# Changing an antibody against an ArsR/SmtB family regulator

The target is a metalloregulator ArsR/SmtB family transcription factor from Actinomycetota.

Target sequence: MRVFATASRVRLLFALIDGEHTVDELAAIVAMDPSAVSQQLRILRQLRFVATRRDGRRIHYRLHDHHVSELLAAVRHHHEHAARGWSSQGAAASEAKVK

Starting antibody Fv, with heavy (HC) and light (LC) chains each numbered sequentially: VH: QVQLTESGPGLVAPSQSLSITCTVSGFSLTLYTVHWVRQPPGKGLEWLVVITQFDPTIYNSALKSRLSISKDNSKSQVFLKMNSLQTDDTAMYYCARSWSLSYWGQGTTLTVSS VL: DIELTQSPATLSVTPGDSVSLSCRASQSIDSDLHWYQQKSHESPRLLIKYASQLESGIPSRFSGSGSGTDFTLSINSVETEDFGMYFCQQDYGLELTFGGGTKLEIK

This is the structural model for those sequences.
């Protein structure tokens, strides 16, 4: 399964570069329904892209480790560089194959 | 090096509008949020607004009707506008990066006076 | 809107003393509480994020604890450069607020 095949999943990962968030916070940041956010985060946790901690009544999400944040920065940089170099055909969805 | 630098008019008359710019370097506005925070002389800090990586904005609800924020990712600039200024809007205005406000500019002073 | 109440308003100490600064939230904010130092004529500096995580480059004499509504910033063996204002700030639910501050001053 390709981690970056879904635009909503990519947006959630990029939102977590800059802070730790609950489902409701991420839903507001990325303009998605909270139940859809929760579903995507479950997938990302299974794939070890995000980690959780329970804190009071809520689950807080963060990127699993700094290697994930470096990967996301590289994906964003490649996407921005490629968009400057050619027409932005399909530029809203960038893809990196993970073995 | 992460840097944020605020620039603005310094002195503005009451009822006019404030426009201030935060110029950033060492990071991309496509990866990090930028916040505006103000501090009246001798007083505490008041958060104003954030613009996210995806352009959604969240405003201090008490000030929402007077504030707008925008950015230009290619120029690494964030723009704050505040309308209907009064003397109690006199403050140091800072921009800061990330939800934990991990990096701050040095601030720019706004004085609202006749 | 989440209010943060800092106490005491002023804390007078001698270098070498250990101190604790309190921040109390009007509702549970989990661990979404950050601590800043601000010296005269300077921008705030992040010390602690998420209640207890020491920011890179901050001396280990600073530590944070708490969750829910009650939070503490501790300074073990205050040094002369530690005098100034200390603010807490919450980011629970994406609308940020600051506490009123505690002034740490030399006795």
């Amino acid at each position: 399964m390709r981690v970056f095949a879904t635009a909503s999943r990519v947006r959630l990962l990029f939102a977590l570069i800059d802070g730790e968030h609950t489902v409701d916070e991420l839903a507001a940041i990325v303009a998605m329904d909270p139940s859809a956010v929760s579903q995507q985060l479950r997938i990302l946790r299974q794939l070890r892209f995000v980690a959780t901690r329970r804190d009071g009544r809520r689950i807080h999400y963060r990127l699993h480790d700094h290697h994930v944040s470096e990967l996301l920065a590289a994906v964003r940089h490649h996407h921005e560089h490629a968009a400057r170099g050619w027409s932005s055909q399909g530029a809203a969805a960038s893809e990196a194959k993970v073995k | 090096q992460v840097q944020l630098t605020e620039s603005g008019p310094g002195l503005v008359a009451p009822s006019q509008s404030l426009s201030i710019t935060c110029t950033v370097s060492g990071f991309s506005l496509t990866l990090y949020t930028v916040h505006w925070v103000r501090q009246p002389p001798g007083k505490g800090l008041e958060w104003l607004v954030v613009i996210t990586q995806f352009d959604p904005t969240i405003y201090n609800s008490a000030l929402k009707s007077r504030l707008s924020i925008s950015k230009d990712n290619s120029k690494s600039q964030v723009f704050l506008k505040m309308n209907s200024l009064q003397t109690d809007d006199t403050a140091m205005y800072y921009c800061a990066r990330s939800w934990s406000l991990s990096y701050w500019g040095q601030g720019t002073t706004l004085t609202v006076s006749s | 809107d989440i209010e943060l109440t800092q106490s005491p308003a002023t804390l007078s100490v001698t270098p070498g003393d250990s101190v604790s600064l309190s921040c109390r939230a009007s509702q549970s904010i989990d661990s979404d509480l950050h601590w800043y130092q601000q010296k005269s004529h300077e921008s705030p500096r992040l010390l602690i994020k998420y209640a207890s995580q020491l920011e890179s480059g901050i001396p280990s004499r600073f530590s944070g604890s708490g969750s829910g509504t009650d939070f503490t910033l501790s300074i073990n063996s205050v040094e002369t450069e530690d005098f100034g204002m200390y603010f807490c700030q919450q980011d629970y639910g994406l609308e940020l607020t600051f506490g009123g501050g505690t002034k740490l001053e030399i006795k």

All structures and binding outcomes here are computed predictions, not laboratory measurements.

## HC P56N and LC D30Y

HC P56, in CDR-H2, only grazes target I29. LC D30, in CDR-L1, hydrogen-bonds to target H60 but lies against the equally negative D55. Do HC P56N and LC D30Y leave affinity intact?

Predicted affinity actually rises, and this mutant becomes the reference, the design on which further changes are made and judged. HC N56 hydrogen-bonds to the target's I29 backbone, while LC Y30 rests against target D55 and R58. A new hydrogen-bond donor and less charge repulsion may both help, though this pair cannot apportion the credit.

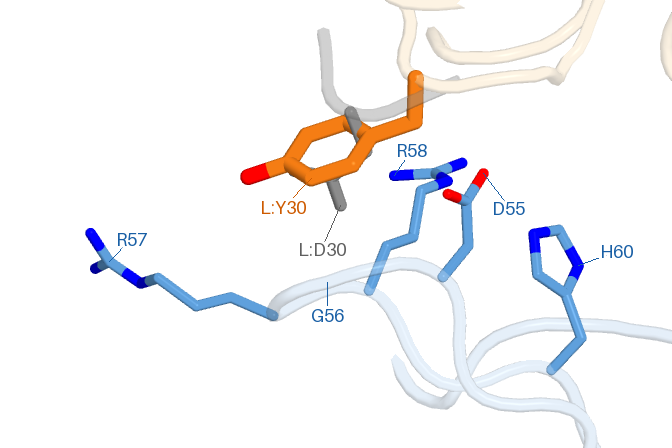
LC D30Y, with the old side chain in gray, the new in orange, and target D55, R58 and H60 in blue. These views use one predicted model apiece and draw its polar contacts as dashes; the text follows the consensus of the predictions, so the two can differ.

## LC S31V and LC Y50F

LC S31 hydrogen-bonds to target D55 through both backbone and side chain. LC Y50, in CDR-L2, lies against target E20 and R53. What is the verdict on LC S31V with LC Y50F?

Strongly unfavorable: predicted binding is far weaker. The mutant cannot be placed reliably on the target, so its contacts are unknown. Each change removes a hydroxyl beside charged residues, which plausibly suits this polar surface poorly.

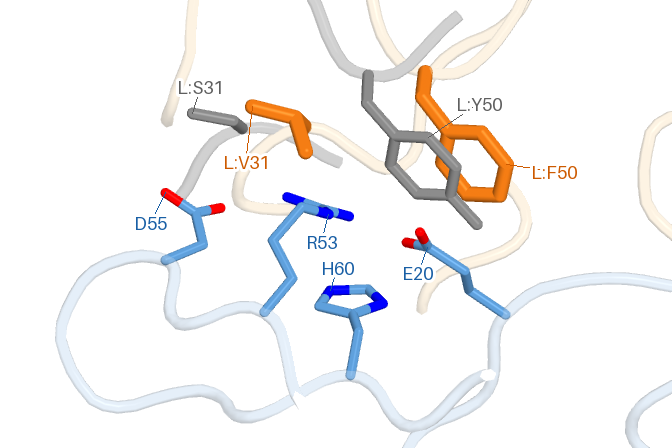
LC S31V and LC Y50F with target E20, R53, D55 and H60.

## HC L31V

HC L31, in CDR-H1, contacts F14 and R76 on the target's helices. Does HC L31V retain, exceed or fall short of the reference's binding?

It is predicted to fall short. Valine keeps target R76 but touches I17 instead of F14. The shorter side chain probably lacks the reach to cover that aromatic ring.

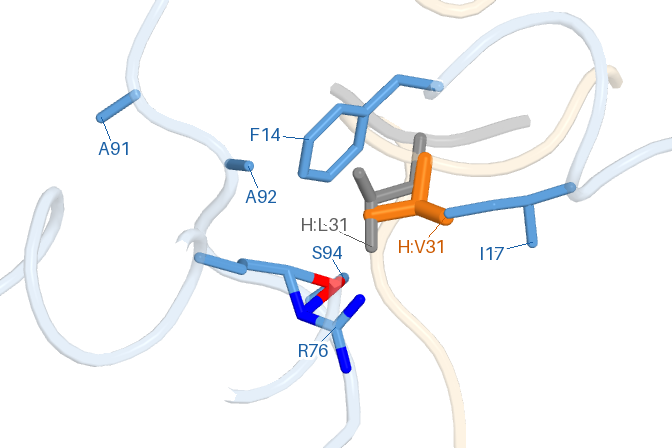
HC L31V with target F14, I17 and R76.

## LC D32R

LC D32 forms a salt bridge with target R58 and a hydrogen bond with H60, although it sits near the negative D55. Does LC D32R favor or disfavor binding?

The prediction is that it disfavors binding. Arginine finds a salt bridge with target E25 and leans on H60, but gives up the aspartate's bonds. The original network seems to be worth more than the new charge pair.

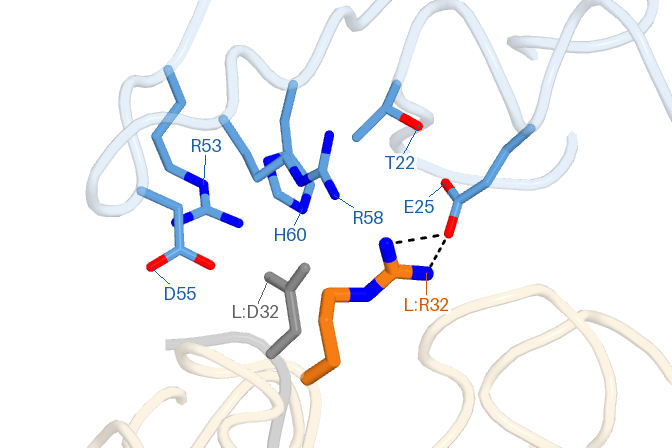
LC D32R with target E25, D55, R58 and H60.

## LC Y30D

LC Y30 rests on target D55 and R58. Does restoring the starting residue with LC Y30D leave affinity intact?

No, computed affinity drops. Aspartate gains a salt bridge with target R58 and a hydrogen bond with H60, yet again puts negative charge beside D55. Its neighbor LC D32 also loses its own bond to target H60. This isolates a benefit of tyrosine, probably from making contact without repulsion.

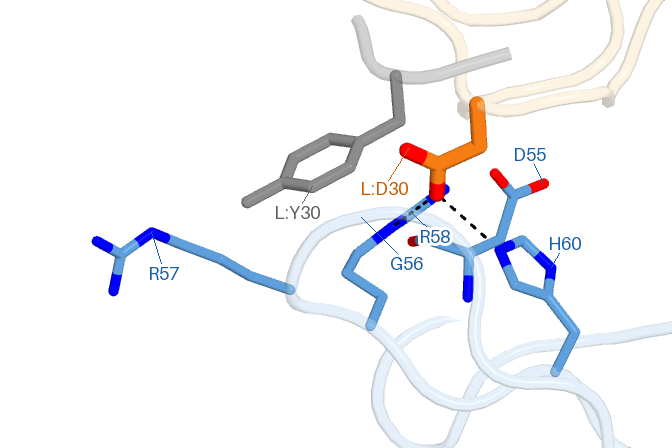
LC Y30D with target D55, R58 and H60.

## LC Y30V and LC Y92W

LC Y30 contacts target D55 and R58. LC Y92, in CDR-L3, holds that same arginine through packing and a backbone hydrogen bond. How does binding fare with LC Y30V and LC Y92W?

It is predicted to be far weaker. Valine reaches only target D55, and tryptophan touches R58 without the hydrogen bond. LC D32 trades its salt bridge with target R58 for one with R53. A loosened hold on R58 is the likely cost, though neither change is tested alone.

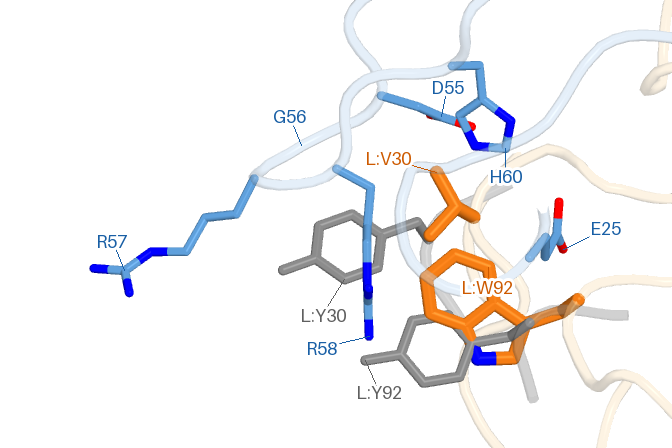
LC Y30V and LC Y92W with target E25, D55 and R58.

## HC L31F and HC F54W

HC L31 touches target F14 and R76, while HC F54, in CDR-H2, nestles among target R11, A15, I29 and V30. Where do HC L31F and HC F54W leave binding relative to the reference?

Far short of it, by prediction. Tryptophan keeps the same partners, and phenylalanine adds target H79 and E80. A few contacts shift elsewhere, but none clearly explains so large a loss. The extra bulk may strain the fit.

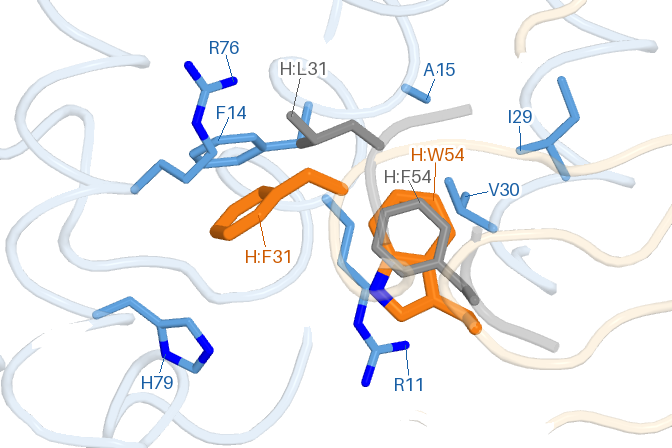
HC L31F and HC F54W with target R11, F14, I29 and R76.

## LC D91Q

LC D91, in CDR-L3, lies near another acid, target E25. Does LC D91Q work for or against binding?

It favors predicted binding, and this mutant becomes the reference. Glutamine hydrogen-bonds to target E25, and LC Y50 gains a bond to the target's E20 backbone. The neutral amide likely helps by turning a repulsion into an attraction.

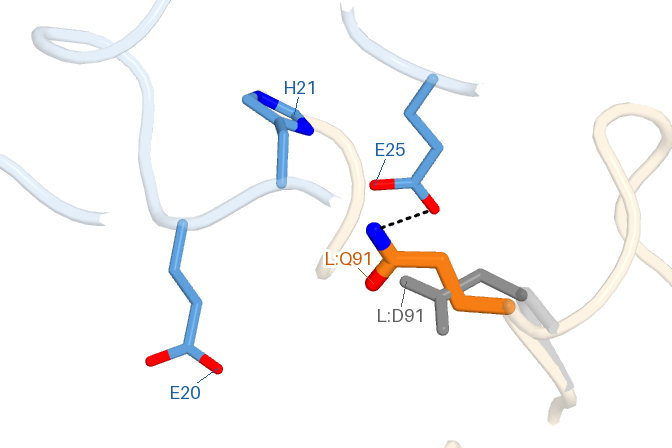
LC D91Q with target E20, H21 and E25.

## HC Y32F

HC Y32, in CDR-H1, lies against target I17 and D18. Does affinity stay intact with HC Y32F?

Yes, predicted affinity is about the same, so the reference stays. Phenylalanine keeps both contacts, suggesting that the hydroxyl contributes little here.

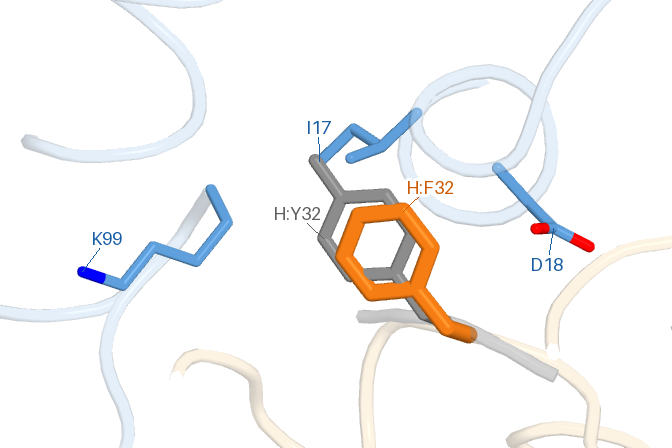
HC Y32F with target I17 and D18.

## HC Q53D

HC Q53, in CDR-H2, only brushes target F14, A15, D18 and I29. What is the verdict on HC Q53D?

Indifferent: modelled binding hardly moves, and the change is not kept. Aspartate stays in faint contact with target F14, A15 and I29, perhaps too loosely engaged for its charge to matter.

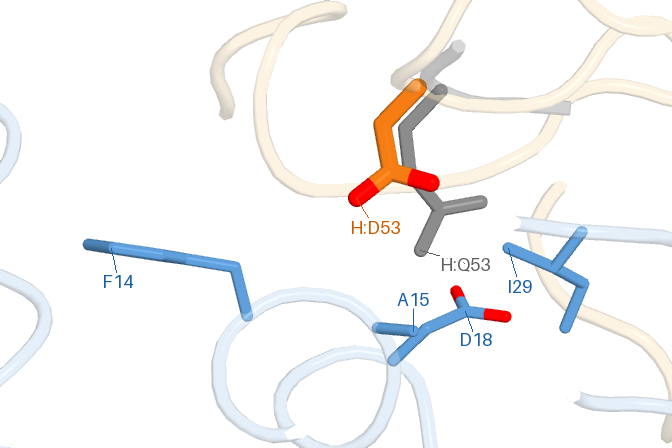
HC Q53D with target F14, A15, D18 and I29.

## HC Q53H and HC F54Y

Beside the lightly engaged HC Q53, HC F54 now contacts target R11, I29 and V30. Do HC Q53H and HC F54Y match, beat or trail the reference?

They roughly match its predicted binding and are not carried forward. Histidine settles against target A15, D18 and I29. Tyrosine keeps the ring's contacts and hydrogen-bonds to the target's R11 backbone. These additions may only repay the cost of stripping water from polar groups.

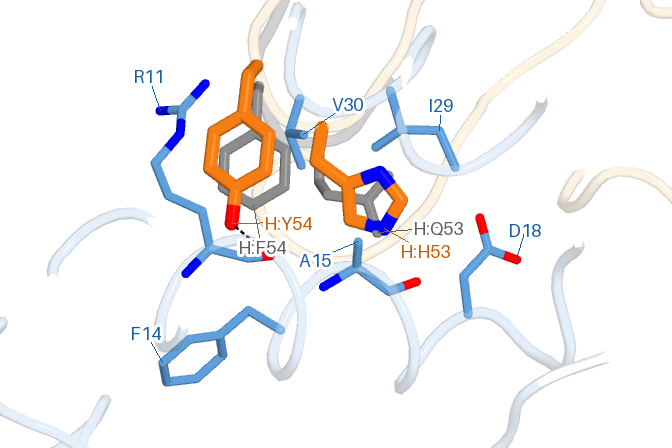
HC Q53H and HC F54Y with target R11, A15, D18, I29 and V30.

## HC Y32D and HC W99Y

HC Y32 touches target I17 and D18, and HC W99, in CDR-H3, covers target H21 and I29. Do HC Y32D and HC W99Y favor or disfavor binding?

Neither, in the prediction, and the reference stands. Tyrosine preserves the tryptophan's contacts. Aspartate puts negative charge beside target D18, which loses its hydrogen bond to HC T33. A new contact between HC I58 and target A28 might compensate, but the contacts do not fully explain this tolerance.

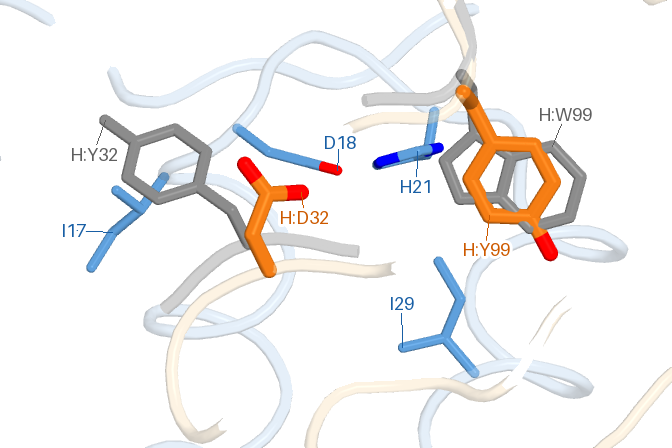
HC Y32D and HC W99Y with target I17, D18, H21 and I29.

## HC Y32N and HC T52Q

HC Y32 rests on target I17 and D18. HC T52, in CDR-H2, touches target I29 and hydrogen-bonds to its backbone. Do HC Y32N and HC T52Q leave affinity intact?

No, predicted affinity drops sharply. Asparagine bonds to target D18, but HC S98 stops doing so. Glutamine lacks the threonine's backbone bond, and HC F54 loses target I29 and V30. Since HC position 32 tolerates other replacements, suspicion falls on the longer side chain at 52, without proof.

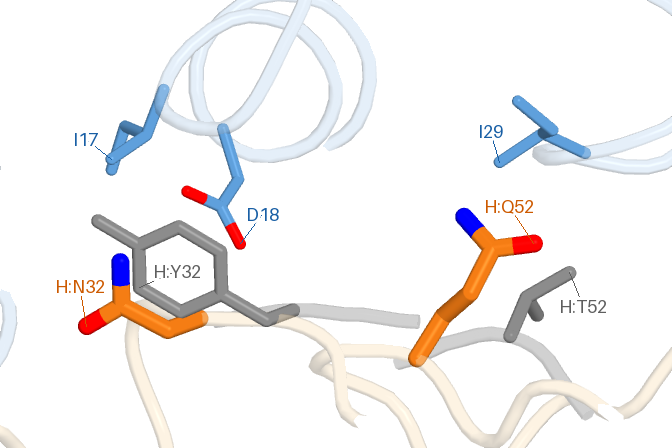
HC Y32N and HC T52Q with target I17, D18 and I29.

## HC L31Q and HC F54D

HC L31 meets target F14 and R76, and HC F54 meets target R11, I29 and V30. What should we expect from HC L31Q with HC F54D?

Much weaker predicted binding, with no dependable bound arrangement to inspect. Both changes put polar groups against largely hydrophobic surfaces, which probably sacrifices favorable packing.

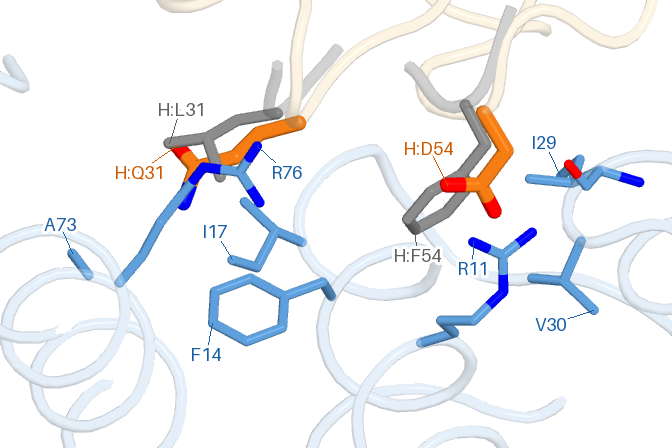
HC L31Q and HC F54D, laid onto the reference's pose, with target R11, F14, I29, V30 and R76.

## LC Y30D alongside LC Q91

LC Y30 still contacts target D55 and R58, but the reference now carries LC Q91. Does LC Y30D retain, exceed or fall short of its binding?

It again falls short in the prediction. Aspartate bonds to target R58 and H60 as before, while LC D32 loses its packing against R58. Repulsion from target D55 and the missing ring remain the likely reasons.

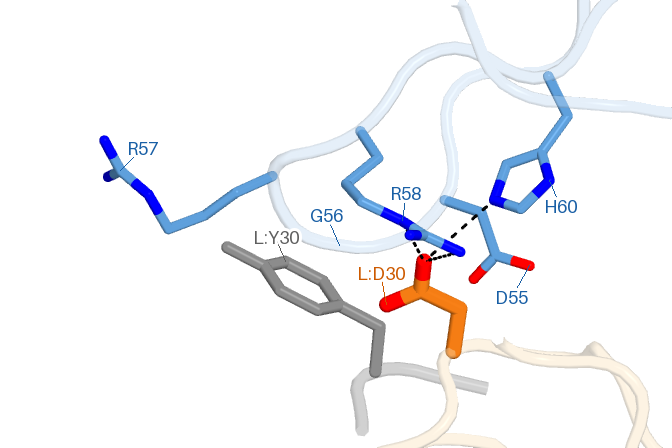
LC Y30D with target D55, R58 and H60.

## What this target wants from a binder

The best design carries HC P56N, LC D30Y and LC D91Q, and is predicted to bind far better than the starting antibody.

Final sequence: VH: QVQLTESGPGLVAPSQSLSITCTVSGFSLTLYTVHWVRQPPGKGLEWLVVITQFDNTIYNSALKSRLSISKDNSKSQVFLKMNSLQTDDTAMYYCARSWSLSYWGQGTTLTVSS VL: DIELTQSPATLSVTPGDSVSLSCRASQSIYSDLHWYQQKSHESPRLLIKYASQLESGIPSRFSGSGSGTDFTLSINSVETEDFGMYFCQQQYGLELTFGGGTKLEIK

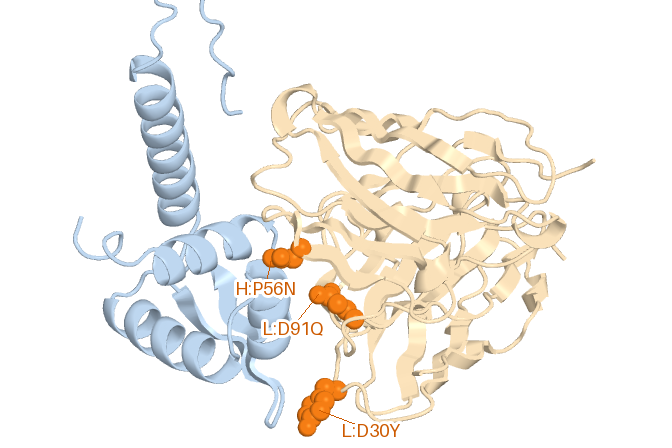
The final complex, with the target in pale blue, the binder in pale orange, and side chains that differ from the start as orange spheres.

Around target D55, R58 and H60, the predictions favor tyrosine at LC 30 and aspartate at LC 32. Opposite target E25, they favor a neutral amide at LC 91. Paired changes also suggest keeping LC S31, Y50 and Y92.

On the target's helices, they favor leucine at HC 31 against target F14. Less directly, they support phenylalanine or tyrosine at HC 54, with the small hydrogen-bond donors HC T52 and N56 facing the target's I29 backbone. HC T33 and S98 supply hydroxyls to target D18, though neither is varied. HC 32 and 53 are more permissive, and HC 99 accepts a smaller aromatic ring in the one pair tested.

The predictions argue against acids at LC 30 or 91, arginine at LC 32 and valine at HC 31, and against making HC 31 and 54 jointly bulkier or jointly polar.